A nanobody against a DUF86 domain-containing protein

The target is a DUF86 domain-containing protein from Alphaproteobacteria, and the sequence used here may represent a single domain.

Target sequence: MADVRDTLDDLALLIARAEHSVTNRTFDELVANDEAYDALTYRLAMIGETCKKSPDEIKARHPHVPWREMATFRNFASHDYFGVDANLVWQAARSLGPVKAIMLEEIARME

The site is largely helical and mixes charged, polar and hydrophobic side chains. The binder is a nanobody of 122 residues with three binding loops, CDR1 to CDR3, numbered sequentially rather than by an antibody scheme.

Starting nanobody: QVQLVESGGGLVQAGGSLRLSCAASGLTFSDFALGWFRQAPGKEREFVAAIDLDGNTKYADSVKGRFTISRDNSKNTQYLQMNSLKPEDTAVYYCAAAIFLEGILRGEYLYWGQGTQVTVSS

Predicted complex (target, then binder):
């Protein structure tokens, strides 16, 4: 089982990769690039899974991280391949910049 | 297909109360931050109230102490209780859902309703 630092590092990496998928792209460009779209959807699902699995103790120690909101990513990113709502995927990724900043600050506080 | 439908608007005297409801179909409200915004004729849209997944609330200064947002996830519905209404509260009120609370605060709605008119006469 990963420790608290490994959990935060993994989450920060997934968030950064998800945000990058929509950097310098339009919605139409993302949807037209099926490899980028599929990778983003997977990363959002894994962000959600990581947040859902994280112990309450970790969440209580890092209350600025939006654990509950990100845990819901699994709910819309874990449909069958053709059931995923591209609009939700796009909006989730576009919203991650402030979350990424929070993750980096929380990781820095542990040093 | 997501639909958010507001109800409970109408004409009310200054000092009165109204309770707005917003019911959703095609969307599970328990997964989202929820809120209300309003727009009066000739004015910009403005934030009114928001509630996050944990039940924490935020209000515009102009409505603090008078309005209360709540959610009933079992009915897939949110509410705005509006007390001590003033003519300045006259507007079309829209319910909204967003992934993060900040989306509601910044007006970055994922989904919104068609609106319900609230008119407060002096």
């Amino acid at each position: 089982m990963a420790d608290v630092r490994d959990t935060l590092d993994d989450l920060a990496l997934l968030i950064a990769r998800a945000e990058h998928s929509v950097t310098n792209r339009t919605f139409d460009e993302l949807v037209a690039n099926d490899e980028a779209y599929d990778a983003l959807t997977y990363r959002l699902a894994m962000i959600g899974e990581t947040c859902k699995k994280s112990p309450d103790e970790i969440k209580a120690r890092h209350p600025h991280v939006p654990w509950r909101e990100m845990a819901t990513f699994r709910n819309f990113a874990s449909h069958d391949y053709f059931g995923v709502d591209a609009n939700l995927v796009w909006q989730a990724a576009r919203s991650l910049g402030p979350v990424k900043a929070i993750m980096l600050e929380e990781i820095a506080r542990m040093e | 297909q997501v639909q958010l439908v507001e109800s409970g608007g109408g004409l009310v005297q200054a000092g009165g109360s109204l309770r707005l409801s917003c019911a959703a179909s095609g969307l599970t409200f328990s997964d989202f931050a929820l809120g209300w915004f309003r727009q009066a004729p000739g004015k910009e849209r403005e934030f009114v109230a928001a509630i996050d997944l944990d039940g924490n609330t935020k209000y515009a200064d102009s409505v603090k102490g008078r309005f209360t947002i709540s959610r009933d996830n079992s009915k897939n519905t949110q509410y705005l209780q509006m007390n001590s209404l003033k003519p300045e509260d006259t507007a079309v009120y829209y319910c909204a859902a967003a992934i993060f609370l900040e989306g509601i605060l910044r007006g970055e709605y994922l989904y919104w309703g068609q609106g319900t008119q609230v008119t407060v006469s002096s």

All structures and binding outcomes described here are computational predictions, not measurements. Each variant is built on, and compared with, the best design so far, called the incumbent. Substitutions are always in the nanobody.

The first variant combines F32M in CDR1 with I99F and L110F in CDR3. F32 rests on target L88, I99 on target Q91 and A92, and L110 on target L88 and Q91. The modelled interaction gets much weaker, and no reliable pose emerges. Two bulkier side chains may crowd this patch, though the loss of the F32 ring could also matter.

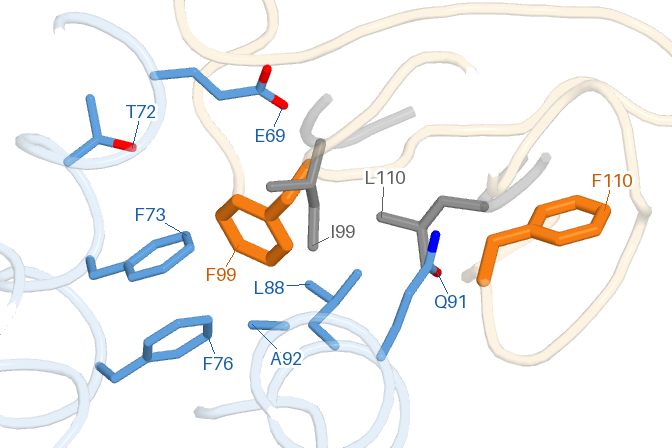
I99F and L110F near target F73, L88, Q91 and A92, with old side chains gray, new ones orange and target residues blue. In every panel, a dashed line is a polar contact in that particular model; the text counts only contacts that most of the models share.

The next variant carries F32Y, D52I and Y111N. F32 and the CDR3 residue Y111 both touch target L88, while D52 in CDR2 lies near the like-charged target E69. The calculation strongly disfavors the set and leaves its placement uncertain. Any relief of charge repulsion may be outweighed by more polar groups around the leucine.

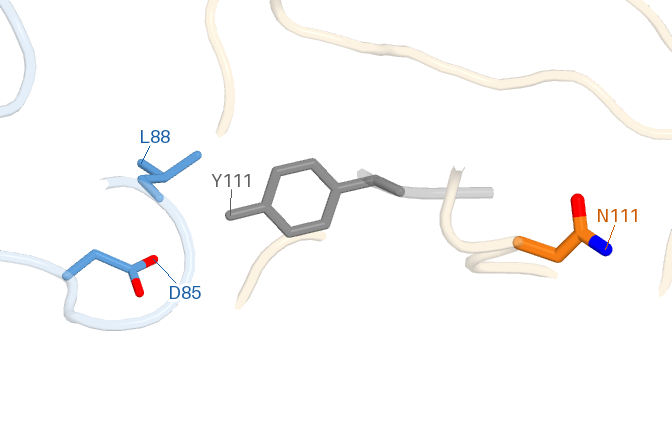
Y111N near target D85 and L88, overlaid on the incumbent's pose.

D54E lengthens a CDR2 side chain that forms a salt bridge with target R68. It is predicted to weaken binding greatly, with no dependable pose. Since the charge is unchanged, the reach of the carboxylate probably matters.

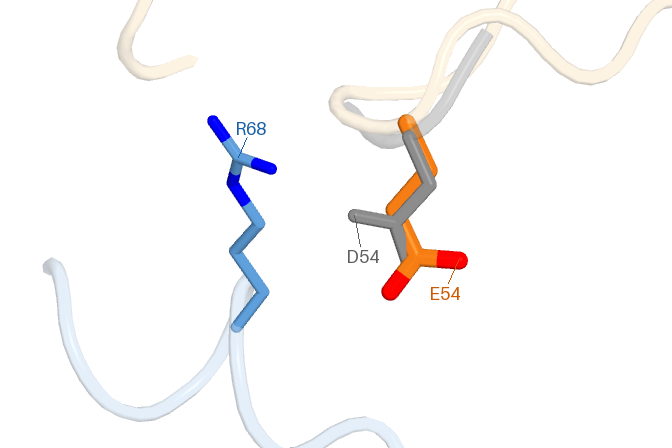
D54E beside target R68.

Y109G removes a CDR3 ring that has no steady contact with the target. The modelled interaction gets weaker and the pose becomes uncertain. The contacts offer no explanation.

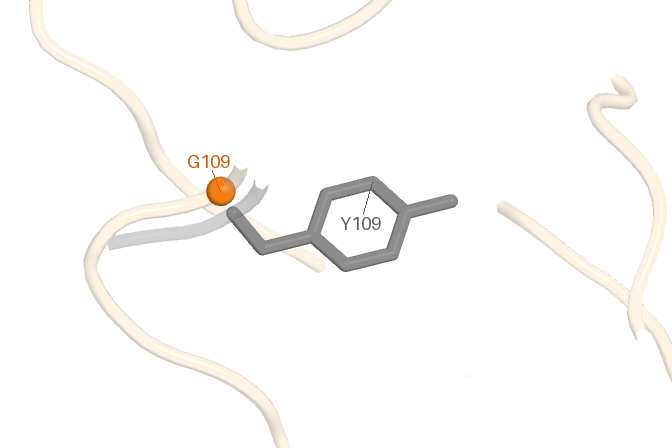
Y109G overlaid on the incumbent's pose, with no target residue near enough to draw.

A33P places proline at a CDR1 position that also lacks a steady contact. This variant is strongly disfavored by the calculation, which finds no convincing arrangement. Proline restricts the backbone, perhaps in a way that suits these particular loops poorly.

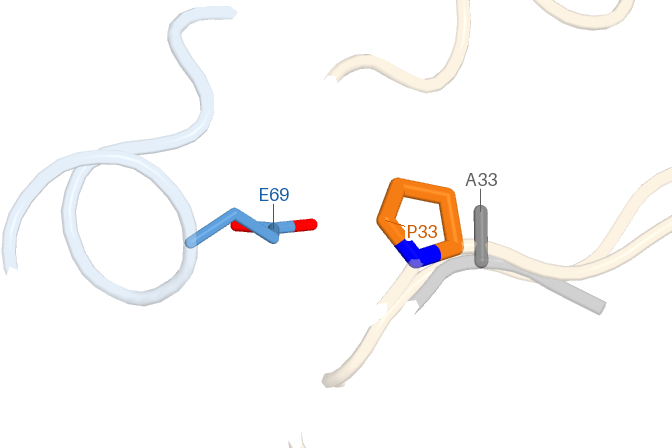
A33P beside target E69.

I99Y puts an aromatic ring in place of the isoleucine lying against target Q91 and A92. Predicted binding weakens, and the complex is not reliably placed. As with the earlier phenylalanine, the ring may be too large for the space.

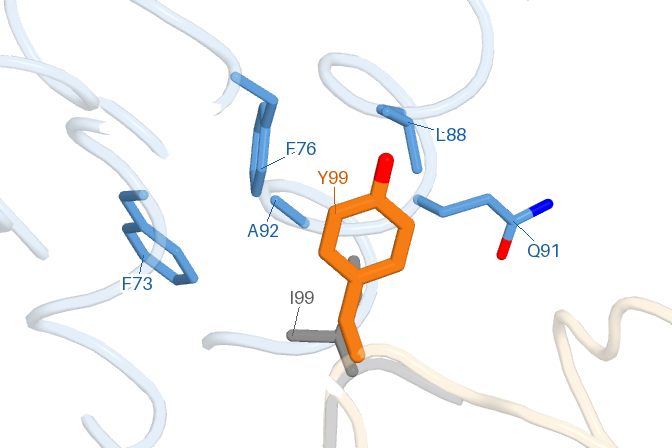
I99Y among target F73, F76, L88, Q91 and A92, overlaid on the incumbent's pose.

G26R in CDR1 is next combined with G103Q and Y109G in CDR3. None of the three original residues holds a steady target contact. The set is predicted to strengthen binding and becomes the incumbent. Q103 forms a hydrogen bond to target S95, while R26 and G109 make no steady contact. Elsewhere, F32 gains target F76 and I99 gains target F73. D52 is no longer close to target E69, and Y111 loses its packing on target L88. The new bond and added hydrophobic contact plausibly help, but no single substitution can be credited, and Y109G alone was disfavored.

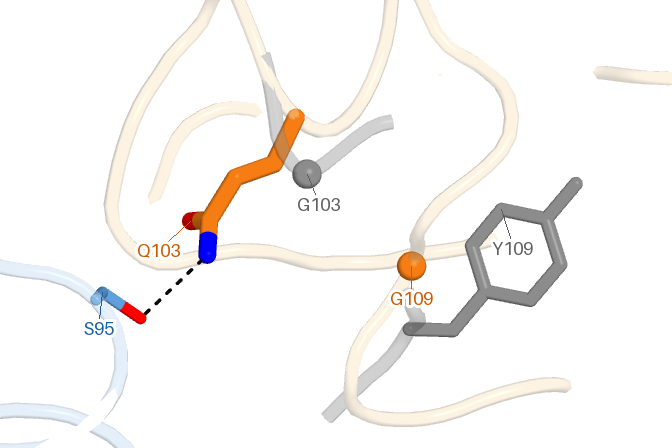
G103Q and Y109G, with target S95.

A33P is now tried on this new background, where the alanine still has no steady contact. The modelled interaction gets much stronger, and the variant takes over as incumbent. P33 packs against target E69. Hydrogen bonds involving backbone atoms appear between D31 and target T72 and between L53 and target R68, although I99 gives up a contact with target F76. Proline may hold CDR1 in a shape that fits only with the previous substitutions in place. The same change can thus have opposite predicted effects in closely related designs.

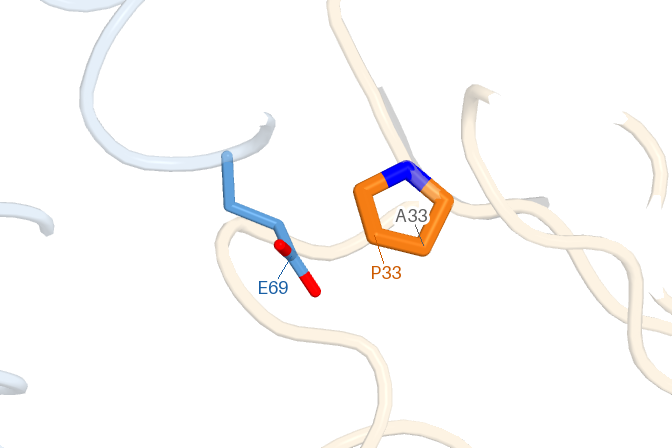
A33P in the updated nanobody, beside target E69.

D31Y, P33N and Y111F follow. D31 packs on and hydrogen-bonds to target T72 and N75, and P33 touches target E69. Y111 at this stage hydrogen-bonds to target N87 and rests on L88 again. Binding is predicted to weaken sharply. The nanobody shifts, bringing Y31 onto target P98 and F111 onto target H64, with N33 just grazing target Q91. F32 loses target F76, and L53 loses target R68. Removing polar anchors along with the proline probably undoes the original alignment.

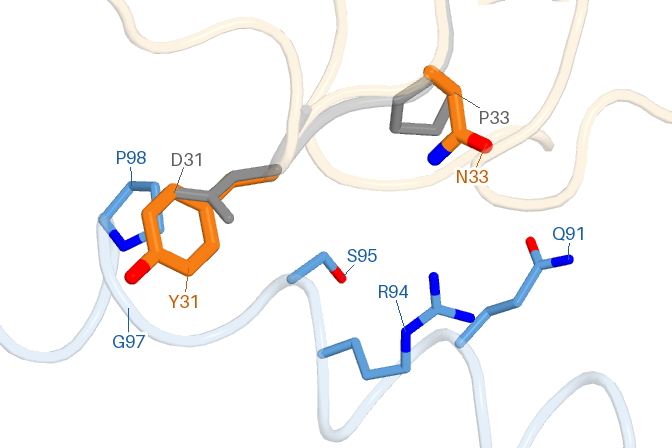
D31Y and P33N near target Q91, R94, S95 and P98, with the incumbent overlaid on the variant's pose.

Another variant alters CDR3 through I99T, F100S and Q103S. I99 contacts target F73 and A92, F100 sits among target P66, E69, M70, F73, S95 and V99, and Q103 bonds to target S95. The calculation heavily disfavors it and settles on no clear pose. Small polar side chains would probably leave the hydrophobic pocket underfilled.

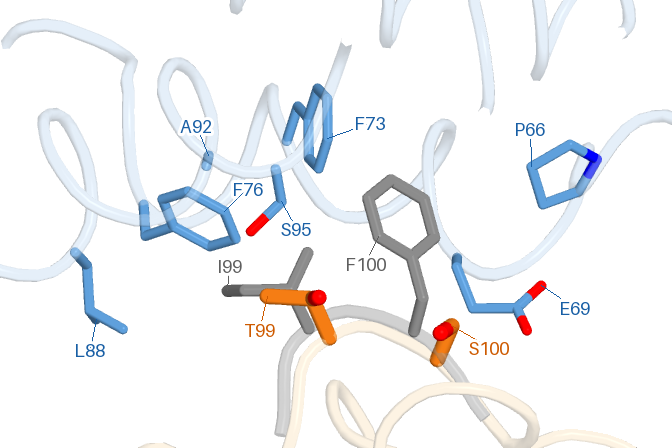
I99T and F100S near target P66, E69, F73, A92 and S95, overlaid on the incumbent's pose.

D31E, D54S and Y111T change the residues that engage target T72 and N75, target R68, and target N87 and L88, respectively. The modelled interaction is far weaker. E31 keeps the aspartate's contacts but approaches the negative charge of target D80. S54 offers target R68 a hydrogen bond in place of a salt bridge, and T111 bonds to target D85 and N87 but leaves L88. V2 and I99 pick up contacts, while L53 and L101 lose backbone hydrogen bonds and F100 loses target V99. Less favorable electrostatics and a looser fit are both plausible causes.

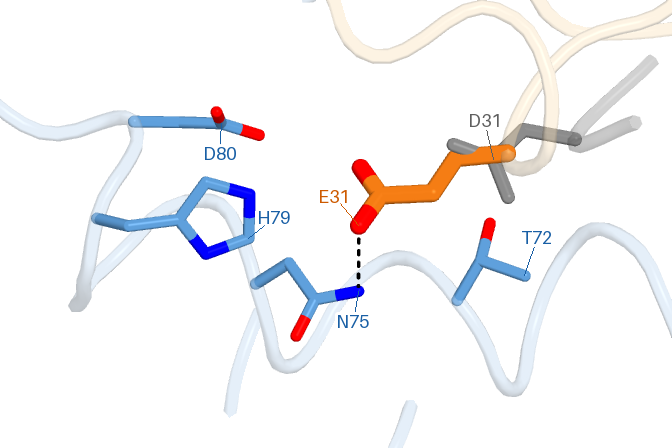
D31E with target T72, N75, H79 and D80.

L53E, F100L and Y111I act on the CDR2 leucine lying against target R68 and E69, the phenylalanine in the pocket, and the tyrosine at target N87 and L88. A large loss of binding is predicted, without a trustworthy pose. Glutamate could repel target E69, leucine may fill the pocket less fully, and isoleucine has no hydroxyl to offer. These effects cannot be separated.

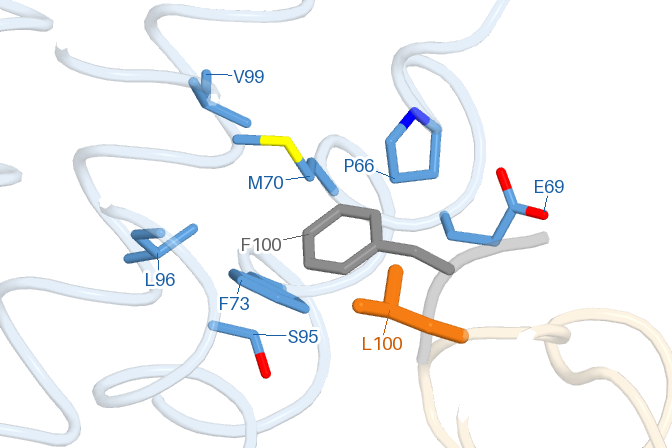
F100L among target P66, E69, M70, F73, S95, L96 and V99.

In the variant with P33Y, I99T and L110S, the replaced residues touch target E69, target F73 and A92, and target Q91, respectively. The calculation goes strongly against it, and its position on the target is unresolved. Tyrosine may not fit where proline sat, and the other two substitutions remove nonpolar surface.

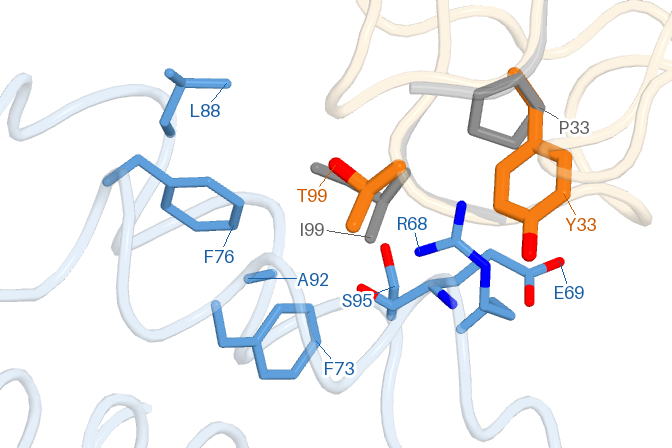
I99T and P33Y near target R68, E69, F73 and A92, overlaid on the incumbent's pose.

L27E introduces a charge at a CDR1 position that packs against target L88. It is predicted to weaken binding. E27 loses that contact and lies near target D85, while F32 parts from target F76. A hydrophobic contact appears to have been traded for repulsion between acids.

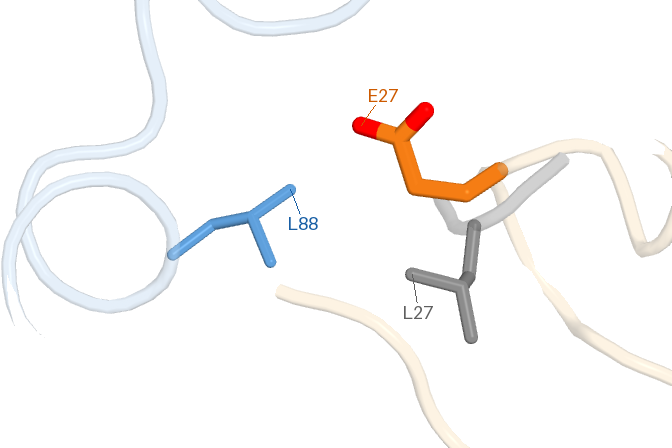
L27E beside target L88.

R26G, L101P and L110P are then tried together. R26 has no steady contact, L101 in CDR3 makes a backbone hydrogen bond with target E69, and L110 touches target Q91. The modelled interaction gets much weaker and yields no firm pose. Proline lacks a backbone amide hydrogen, so two of them could disrupt hydrogen bonding and distort CDR3.

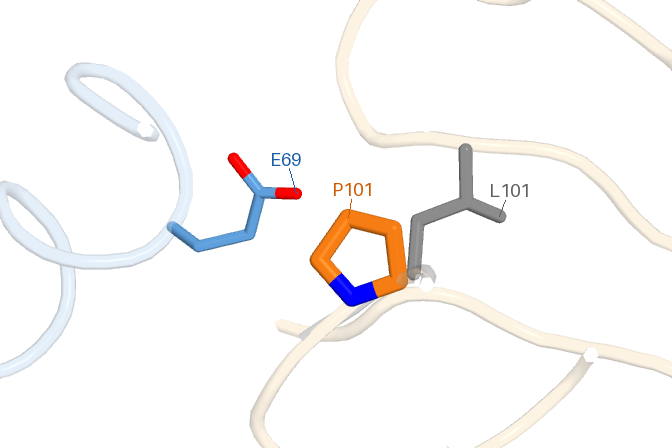
L101P beside target E69, overlaid on the incumbent's pose.

D31Y, D54H and L110T replace the aspartates that bond to target T72, N75 and R68, along with the leucine on target Q91. This combination is strongly disfavored by the calculation, and no pose is well supported. Losing both carboxylates probably strips away polar anchoring, although the threonine may contribute.

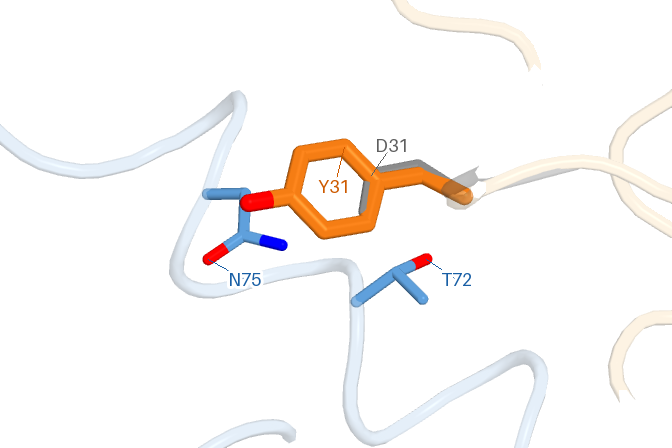
D31Y near target T72 and N75, overlaid on the incumbent's pose.

The best design overall carries G26R, A33P, G103Q and Y109G. It is predicted to bind much more strongly than the starting nanobody, and its interface is modelled with confidence.

Final nanobody: QVQLVESGGGLVQAGGSLRLSCAASRLTFSDFPLGWFRQAPGKEREFVAAIDLDGNTKYADSVKGRFTISRDNSKNTQYLQMNSLKPEDTAVYYCAAAIFLEQILRGEGLYWGQGTQVTVSS

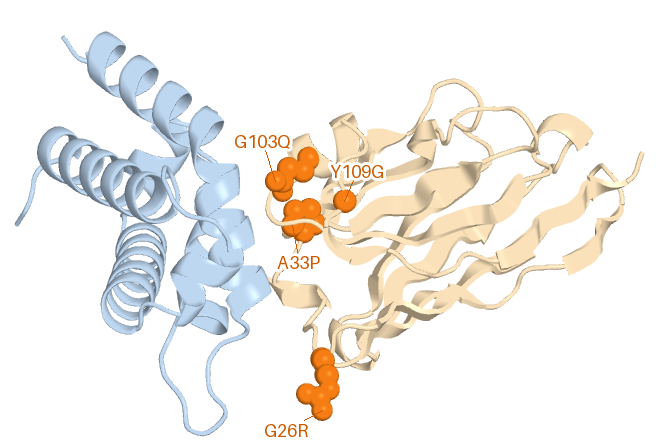
The final complex, with the target pale blue, the nanobody pale orange and side chains that differ from the start as orange spheres.

The predictions favor a hydrophobic center bordered by short polar anchors. F100 supplies an aromatic ring for the pocket around target P66, M70, F73 and V99, with the compact, aliphatic I99 against target F73 and A92. L27, F32 and Y111 cover target L88, F32 also reaches target F76, and L110 rests on target Q91. At the edges, the calculation prefers aspartate at 31 for target T72 and N75, and at 54 for target R68. Q103 and Y111 provide hydrogen bonds to target S95 and N87, and L53 and L101 add backbone bonds at target R68 and E69. Proline at 33 is favored with R26, Q103 and G109 present, but not in the starting sequence.

The predictions argue against glutamate at 27 or 54 and tyrosine at 99. Less certainly, because the substitutions came in groups, they discourage shrinking F100, making the hydrophobic contacts polar, adding acids near target E69 or D80, and placing proline at 101 or 110.